# A nanobody against the helix and strand edge of an AsnC family regulator

How does a binder fit a surface that mixes oily side chains, charges of both signs and backbone groups available for hydrogen bonding? That is the problem posed by this site on a bacterial AsnC family transcriptional regulator, where a helix leads through a short loop into a strand.

Target sequence: MTNAIVLLHVLPDAINVVAQKLVEIRGISEVHSVGGRFDLVAIIRARDNDDLATIVTEKMLKILGITSSETLISYRVISSYDMESTFSLGAEGA

Starting nanobody: EVQLVESGGGLVQPGGSLRLSCTASGMTGSIYDMGWYRQAPGNQRELAATIYSNGRTEYADSVKGRFTISRDKNTVYLQMNSLKPEDTAVYYCHLILEIRAGTYRAYWGQGTQVTVSS

Backbone model:
């Protein structure tokens, strides 16, 4: 499992349409409309690095309106909900 | 700064041929892929053909055997043979640049009209 954050620039008149198309792609768990240097942030849970590359280059970047992407591969995910909201077999399934 | 210049569209009779070309310039990275998408009135833009930097190609099922994509450096060509009225569409050049590992830029051409009159 490879987790990544993808930072996107999107044409101004396409932000909402692109965000909707992005959430339909398998592996994209959520999309944030943000302020600042980027327009959208996509959270990706990919099977492996090859799957991540396919999601980004063959799915995301083919959507009309996306002008650039930058992929930040997560080394580690730290969350206050890991023990309560994680469906890990060790914590919940026992 | 990146420019895509398309040419080769036009009007052709069924069974005819056209060759599209698209030249990319002003690039600051390496070409990851180049390709052609098409959009008929009232339809979504769809893949026609893509060529990747490693030479692999991908075609829509509807054009396999009739269309051939090729690339010479920063120019991509689409040879379209045995054209049918259903091939009528605006054809858009598409370019993905990799400017560094994991960072991409996507560009679309202005589009060139292909009309196959029956």
């Amino acid at each position: 499992m490879t987790n990544a954050i993808v930072l996107l620039h999107v044409l101004p008149d396409a932000i909402n349409v692109v965000a909707q198309k992005l959430v339909e792609i398998r592996g994209i768990s959520e999309v944030h409309s943000v302020g600042g240097r980027f327009d959208l942030v996509a959270i990706i849970r990919a099977r492996d690095n090859d799957d991540l590359a396919t999601i980004v280059t063959e799915k995301m970047l083919k959507i009309l309106g996306i002008t650039s992407s930058e992929t930040l591969i997560s080394y580690r995910v730290i969350s206050s909900y890991d023990m309560e909201s994680t469906f890990s077999l060790g914590a919940e399934g026992a | 700064e990146v420019q895509l210049v398309e040419s080769g569209g036009g009007l052709v009779q069924p069974g005819g041929s056209l060759r599209l070309s698209c030249t990319a310039s002003g690039m600051t990275g390496s070409i990851y892929d180049m390709g052609w998408y098409r959009q008929a009135p009232g339809n979504q833009r769809e893949l026609a053909a893509t060529i990747y930097s490693n030479g692999r190609t991908e075609y829509a099922d509807s054009v396999k055997g009739r269309f051939t994509i090729s690339r010479d450096k920063n120019t991509v060509y689409l040879q379209m043979n045995s054209l049918k009225p259903e091939d009528t569409a605006v054809y858009y050049c598409h370019l993905i640049l990799e400017i560094r590992a994991g960072t991409y830029r996507a560009y679309w051409g202005q589009g060139t009209q292909v009309t196959v009159s029956s």

All structures and effects on binding here are computed rather than measured, and may be mistaken. Residues are numbered sequentially along each chain, not by an antibody scheme.

In the starting model, the nanobody's third binding loop, CDR3, runs along the target strand. Its Gly102, Tyr104 and Ala106 form backbone hydrogen bonds with target Thr71, Ser69 and Thr67, respectively, while binder Tyr32, Asp33 and Ile96 meet the helix. Each design is made from, and compared with, the best so far, called the parent sequence.

## Where CDR3 meets the helix

Q: What happens with arginine in place of the binder's Tyr104?

A: The design ranks far lower. Tyr104 lays its ring against target Val56, Thr57 and Leu61, and with arginine the nanobody has no reliable modelled position. A flexible, charged chain is probably a poor substitute for a ring on this largely nonpolar patch.

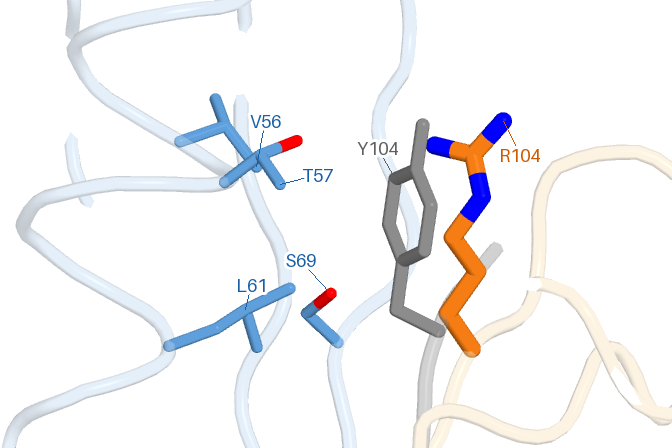
Arginine (orange) in place of binder Tyr104 (gray), with target Val56, Thr57, Leu61 and Ser69 in blue. Here and below, any dashes link polar atoms that lie close in one sampled model; the text counts only contacts that most of the models share.

Q: How does glutamate in place of Ile96, early in CDR3, fare?

A: It is predicted to impair binding. Isoleucine rests against target Leu61 and Lys62. Glutamate could in principle pair with that lysine, but no dependable arrangement emerges, which suggests that nonpolar contact is worth more here.

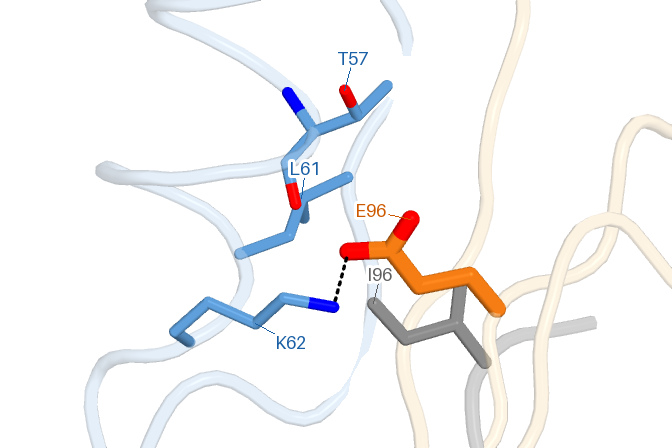
Glutamate in place of binder Ile96, beside target Thr57, Leu61 and Lys62.

Q: What about serine in place of the binder's Tyr104?

A: This design comes out behind in the prediction. Its placement is uncertain, but serine is presumably too short to cover target Val56, Thr57 and Leu61 as the ring does.

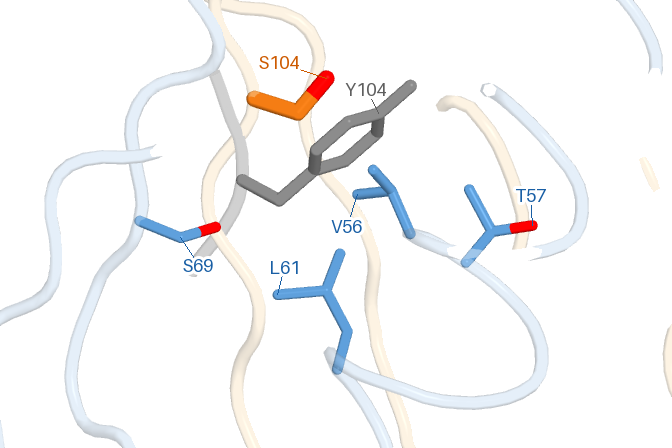
Serine in place of binder Tyr104, near target Val56, Thr57, Leu61 and Ser69.

Q: Suppose the binder has leucine in place of Thr50, threonine in place of Gly102 and glutamine in place of Tyr104?

A: The combination is expected to hurt. In the parent sequence, Thr50 of CDR2 only grazes target Lys62, Gly102 bonds to target Thr71, and Tyr104 lies on the helix. Losing the ring is a plausible cause, but the new complex is too uncertain to separate the mutations.

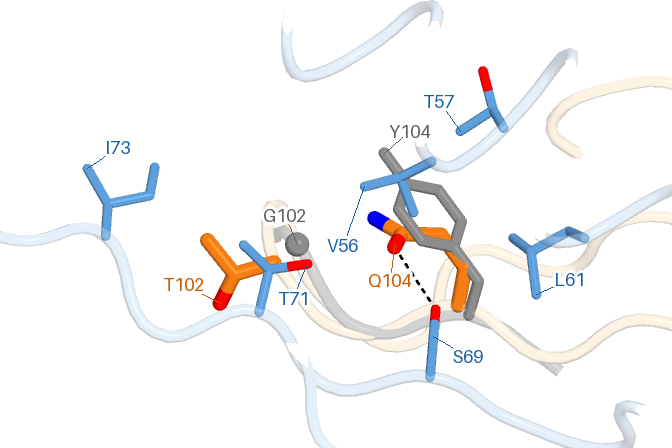
Glutamine in place of binder Tyr104 and threonine in place of Gly102, with target Thr57, Leu61, Ser69 and Thr71.

Q: What follows from alanine in place of Asp33 in CDR1, with asparagine in place of Ala106 in CDR3?

A: The design ranks about level, and the parent sequence stays. Asp33's salt bridge to target Lys62 disappears, though the binder's own Glu58 now pairs with that lysine. Asn106 keeps the backbone bond to target Thr67, leans on that residue and adds hydrogen bonds to the backbone of target Leu61 and Ile66. Gains and losses may cancel.

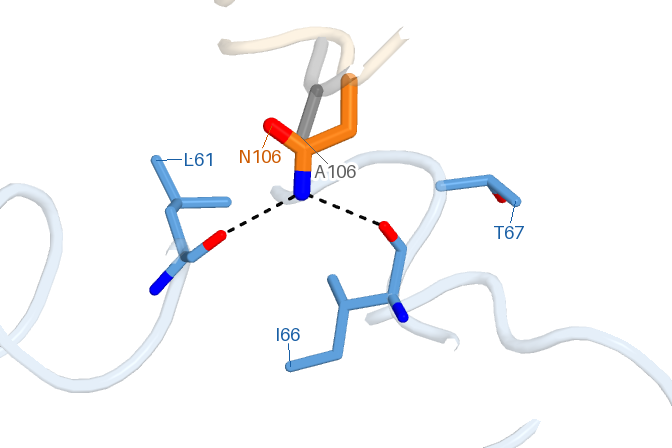
Asparagine in place of binder Ala106, beside target Leu61, Ile66 and Thr67.

Q: Where does a binder rank with glutamate in place of Ile96, serine in place of Arg100 and leucine in place of Tyr104?

A: It ranks much lower, with no trustworthy fit to the target. The mutations replace side chains that rest on target Leu61 and remove Arg100's salt bridge to target Glu70. Glu96 is already unfavorable alone, and the other changes may add to the cost.

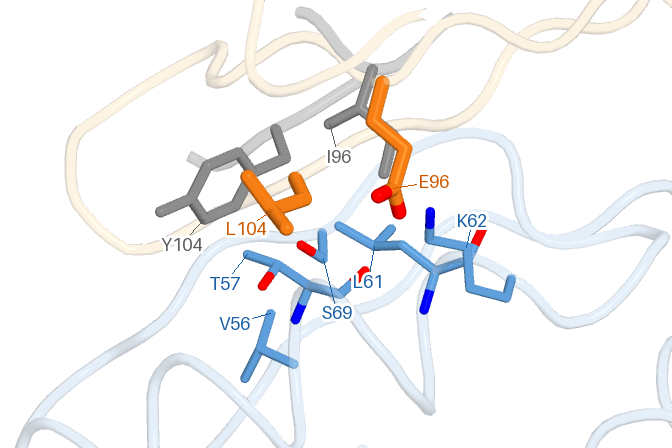
Leucine in place of binder Tyr104 and glutamate in place of Ile96, overlaid on the parent's pose near target Thr57, Leu61, Lys62 and Ser69.

Q: What of histidine in place of both Tyr104 and Arg105 in CDR3?

A: The pair is predicted to improve binding, and this design becomes the parent sequence. His104 keeps a ring against target Thr57 and Leu61, along with the backbone bond to Ser69, but no longer reaches Val56. His105 touches target Ser68 as arginine did, and binder Gly102 loses a hydrogen bond to target Thr71 while staying paired with its backbone. These contacts do not explain the gain, and neither histidine can be credited alone.

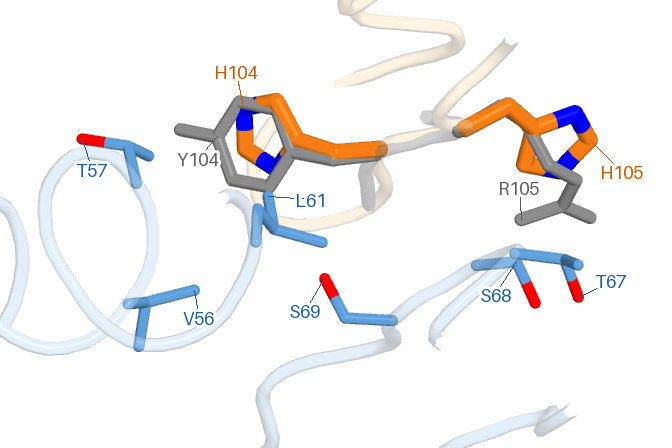
Histidine in place of binder Tyr104 and Arg105, with target Thr57, Leu61, Ser68 and Ser69.

## Across the helix and the adjoining strand

Q: How does the binder fare with phenylalanine in place of Tyr32, asparagine in place of Thr50 and isoleucine in place of His104?

A: It comes out far behind in the prediction. Phe32 still meets target Thr57, Asn50 hardly reaches target Lys62, and Ile104 still contacts target Thr57 and Leu61. The bond to target Ser69 is no longer between the two backbones, so branched isoleucine may disturb the strand pairing, though so small a change hardly explains the drop.

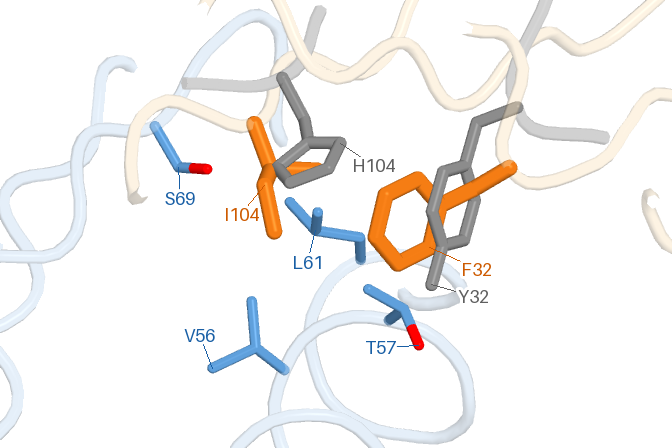
Isoleucine in place of binder His104 and phenylalanine in place of Tyr32, near target Val56, Thr57, Leu61 and Ser69.

Q: What does glycine in place of the binder's Ala106 do?

A: It is expected to hurt greatly. The backbone bond to target Thr67 survives, so the cause must be inferred. Glycine lacks alanine's methyl group and frees the backbone, which may leave a gap and make the paired strand costlier to hold in shape.

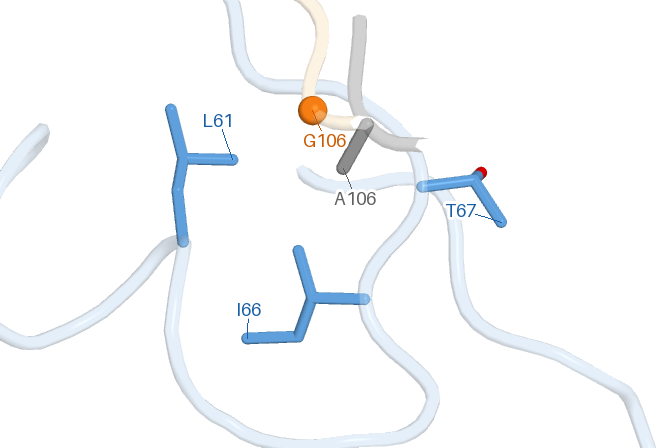
Glycine in place of binder Ala106, beside target Leu61, Ile66 and Thr67.

Q: And a binder with tryptophan in place of Thr50, leucine in place of His104 and arginine in place of His105?

A: This design ranks far lower and cannot be placed with any certainty. It puts bulk near target Lys62, removes the ring from target Thr57 and Leu61, and restores the original arginine. The result fits a preference for a ring at binder position 104 without isolating it.

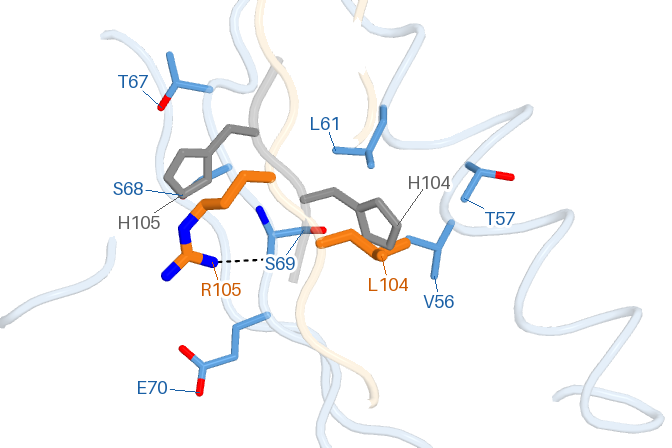
Leucine in place of binder His104 and arginine in place of His105, with target Thr57, Leu61, Ser68 and Ser69.

Q: What is the effect of alanine in place of Tyr52 in CDR2?

A: The mutation is predicted to impair binding. Tyrosine lies against target Glu58, whereas alanine makes no lasting contact. Binder Ile96 also loses touch with target Lys62, so the tyrosine may help seat neighboring side chains on the helix.

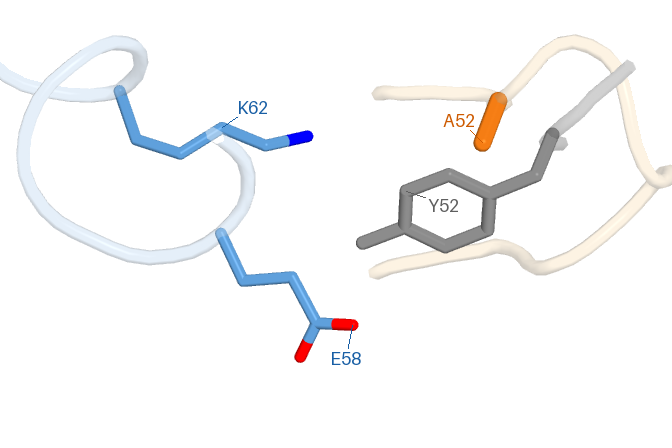
Alanine in place of binder Tyr52, near target Glu58 and Lys62.

Q: How do glutamate in place of Ile96 and asparagine in place of His105 work together in CDR3?

A: The design ranks lower. Glu96 does form a salt bridge with target Lys62 and touches Thr57 and Leu61, while Asn105 keeps the contact with target Ser68. Binder Tyr52, however, leaves target Glu58. Partly burying a carboxylate strips away its water, and the salt bridge may not repay that cost.

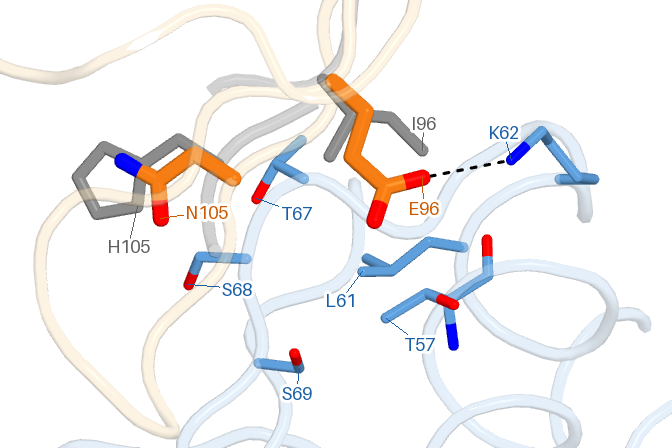
Glutamate in place of binder Ile96 and asparagine in place of His105, with target Thr57, Leu61, Lys62 and Ser68.

## Along the strand edge

Q: What happens with lysine in place of Thr103 in CDR3?

A: The prediction is essentially unchanged, and the mutation is not kept. Both side chains merely brush target Ser69 and Glu70. The added positive charge forms no salt bridge, so simply being near a glutamate seems to offer little.

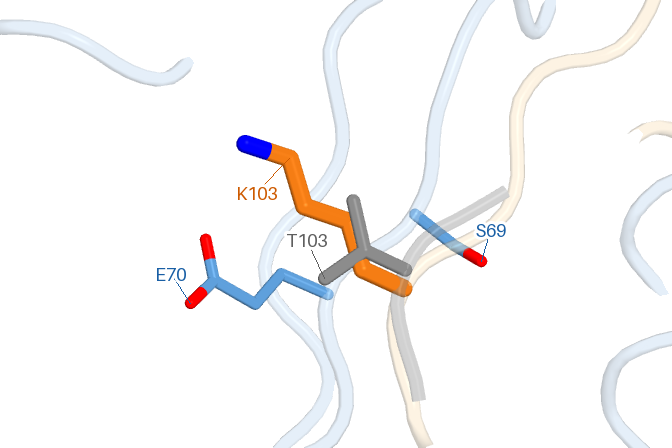
Lysine in place of binder Thr103, beside target Ser69 and Glu70.

Q: What if CDR3 carries serine in place of Arg100, leucine in place of His104 and lysine in place of His105?

A: The set is predicted to impair binding severely. Ser100 gives up the salt bridge to target Glu70. Leu104 retains target Leu61 and the backbone bond to Ser69 but loses Thr57, while Lys105 still touches target Ser68. Either loss could contribute.

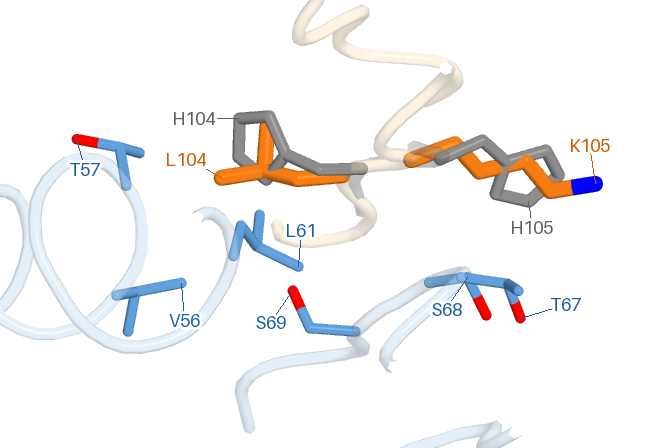
Leucine in place of binder His104 and lysine in place of His105, near target Thr57, Leu61, Ser68 and Ser69.

Q: How does leucine in place of the binder's Gly102 fare?

A: It comes out ahead in the prediction and joins the parent sequence. The backbone bond to target Thr71 remains, and the new side chain settles against target Thr71 and Ile73. As the only mutation, it earns the credit, probably because it covers nonpolar surface that glycine cannot reach.

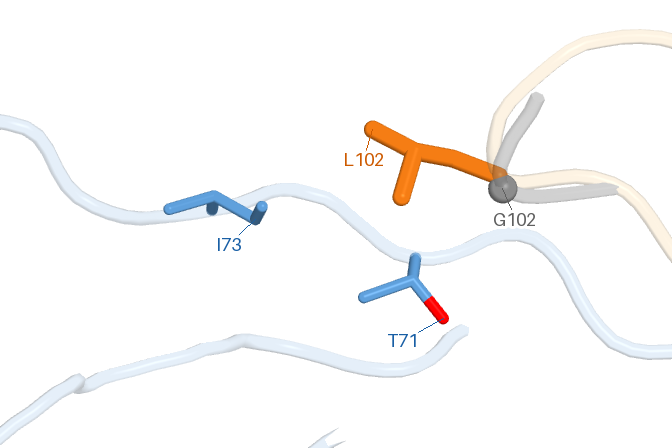
Leucine in place of binder Gly102, beside target Thr71 and Ile73.

## Helix, loop and strand together

Q: What comes of giving the binder histidine in place of Tyr32, leucine in place of Ile96 and isoleucine in place of Ala106?

A: The design ranks higher, and all three mutations are carried forward. His32 stays against target Thr57 and adds a hydrogen bond to it. Leu96 keeps target Thr57 and Leu61 but releases Lys62. Ala106 touches target Leu61 in the parent, and Ile106 extends that packing to target Ile66 and Thr67 with the backbone bond intact.

Elsewhere, framework Tyr37 loses its hold on target Lys62, and binder Glu58 no longer sits close to the like charge of target Glu58. Fuller packing, the new bond and reduced repulsion could each play a part.

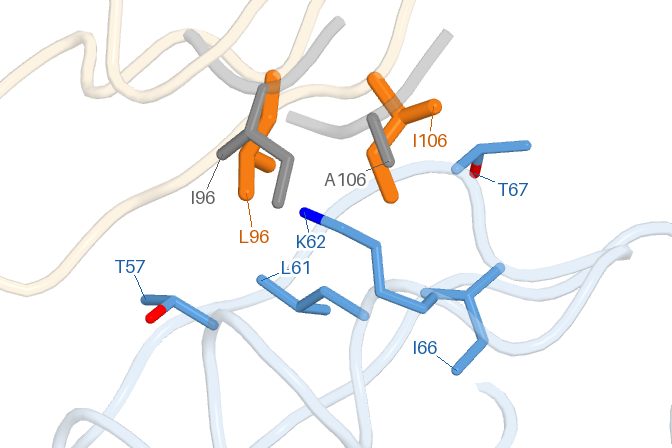
Isoleucine in place of binder Ala106 and leucine in place of Ile96, with target Thr57, Leu61, Lys62, Ile66 and Thr67.

Q: What about a binder with aspartate in place of Tyr52, tryptophan in place of Leu102 and aspartate in place of Ile106?

A: These mutations are expected to hurt badly, and no convincing complex emerges. Judging from the parent, Asp52 would face the like charge of target Glu58, and Asp106 would bring charge against target Leu61 and Ile66. Tryptophan might crowd target Thr71 and Ile73, but its own effect is unknown.

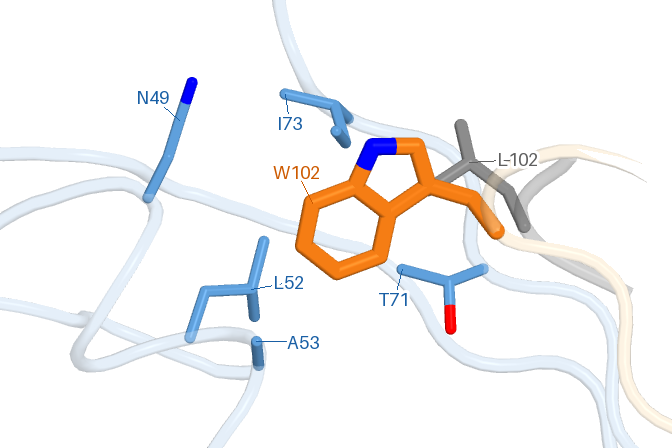
Tryptophan in place of binder Leu102, near target Asn49, Leu52, Ala53, Thr71 and Ile73.

Q: Where does the binder rank with serine in place of Asp33, phenylalanine in place of Tyr52 and lysine in place of Leu96?

A: It ranks much lower. Ser33 loses the salt bridge to target Lys62, and Phe52 makes no stable contact with target Glu58. Lys96 touches target Leu61 and bonds to the backbone of Thr57, but binder His32 and His104 both lose contact with that threonine. Binder Arg100 regains a salt bridge to target Glu70, apparently too little to offset the losses along the helix.

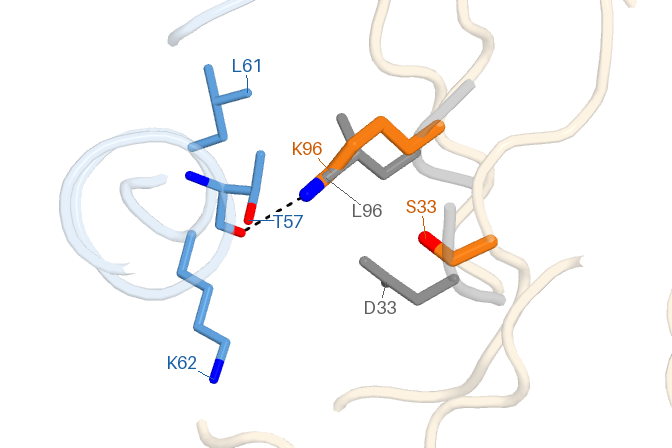
Lysine in place of binder Leu96 and serine in place of Asp33, beside target Thr57, Leu61 and Lys62.

## The whole interface

The best design carries His32, Leu96, Leu102, His104, His105 and Ile106. It ranks far higher than the starting nanobody, and its interface is predicted with confidence.

Its sequence: EVQLVESGGGLVQPGGSLRLSCTASGMTGSIHDMGWYRQAPGNQRELAATIYSNGRTEYADSVKGRFTISRDKNTVYLQMNSLKPEDTAVYYCHLLLEIRALTHHIYWGQGTQVTVSS

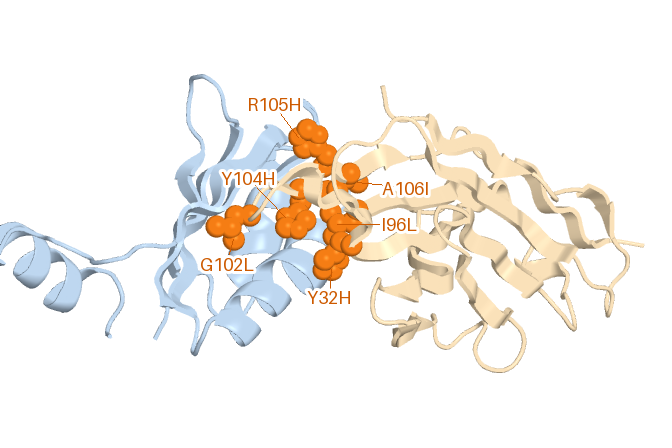
The final complex, with the target pale blue, the binder pale orange and side chains that differ from the start as orange spheres.

The predictions favor a CDR3 whose backbone pairs with target Thr67, Ser69 and Thr71 while its side chains cover the nonpolar surface alongside. On the binder, that means leucine at 102 to reach target Ile73, a flat ring at 104 and an aliphatic side chain at 96 over target Thr57 and Leu61, and a side chain such as isoleucine at 106 toward target Ile66. The gain from Leu102 is seen in isolation, whereas the other retained mutations are supported only in groups.

Along the helix, the favored design sets His32 against target Thr57, Tyr52 and Arg56 against target Glu58, and Asp33 against target Lys62. Framework Tyr37, Arg45 and Trp108 cover target Leu64 in the loop.

The predictions disfavor a charge at binder position 96, a nonaromatic residue at 104, glycine at 106 and trimming Tyr52 to alanine. On this target, they give no reason to trade close nonpolar packing for an extra salt bridge.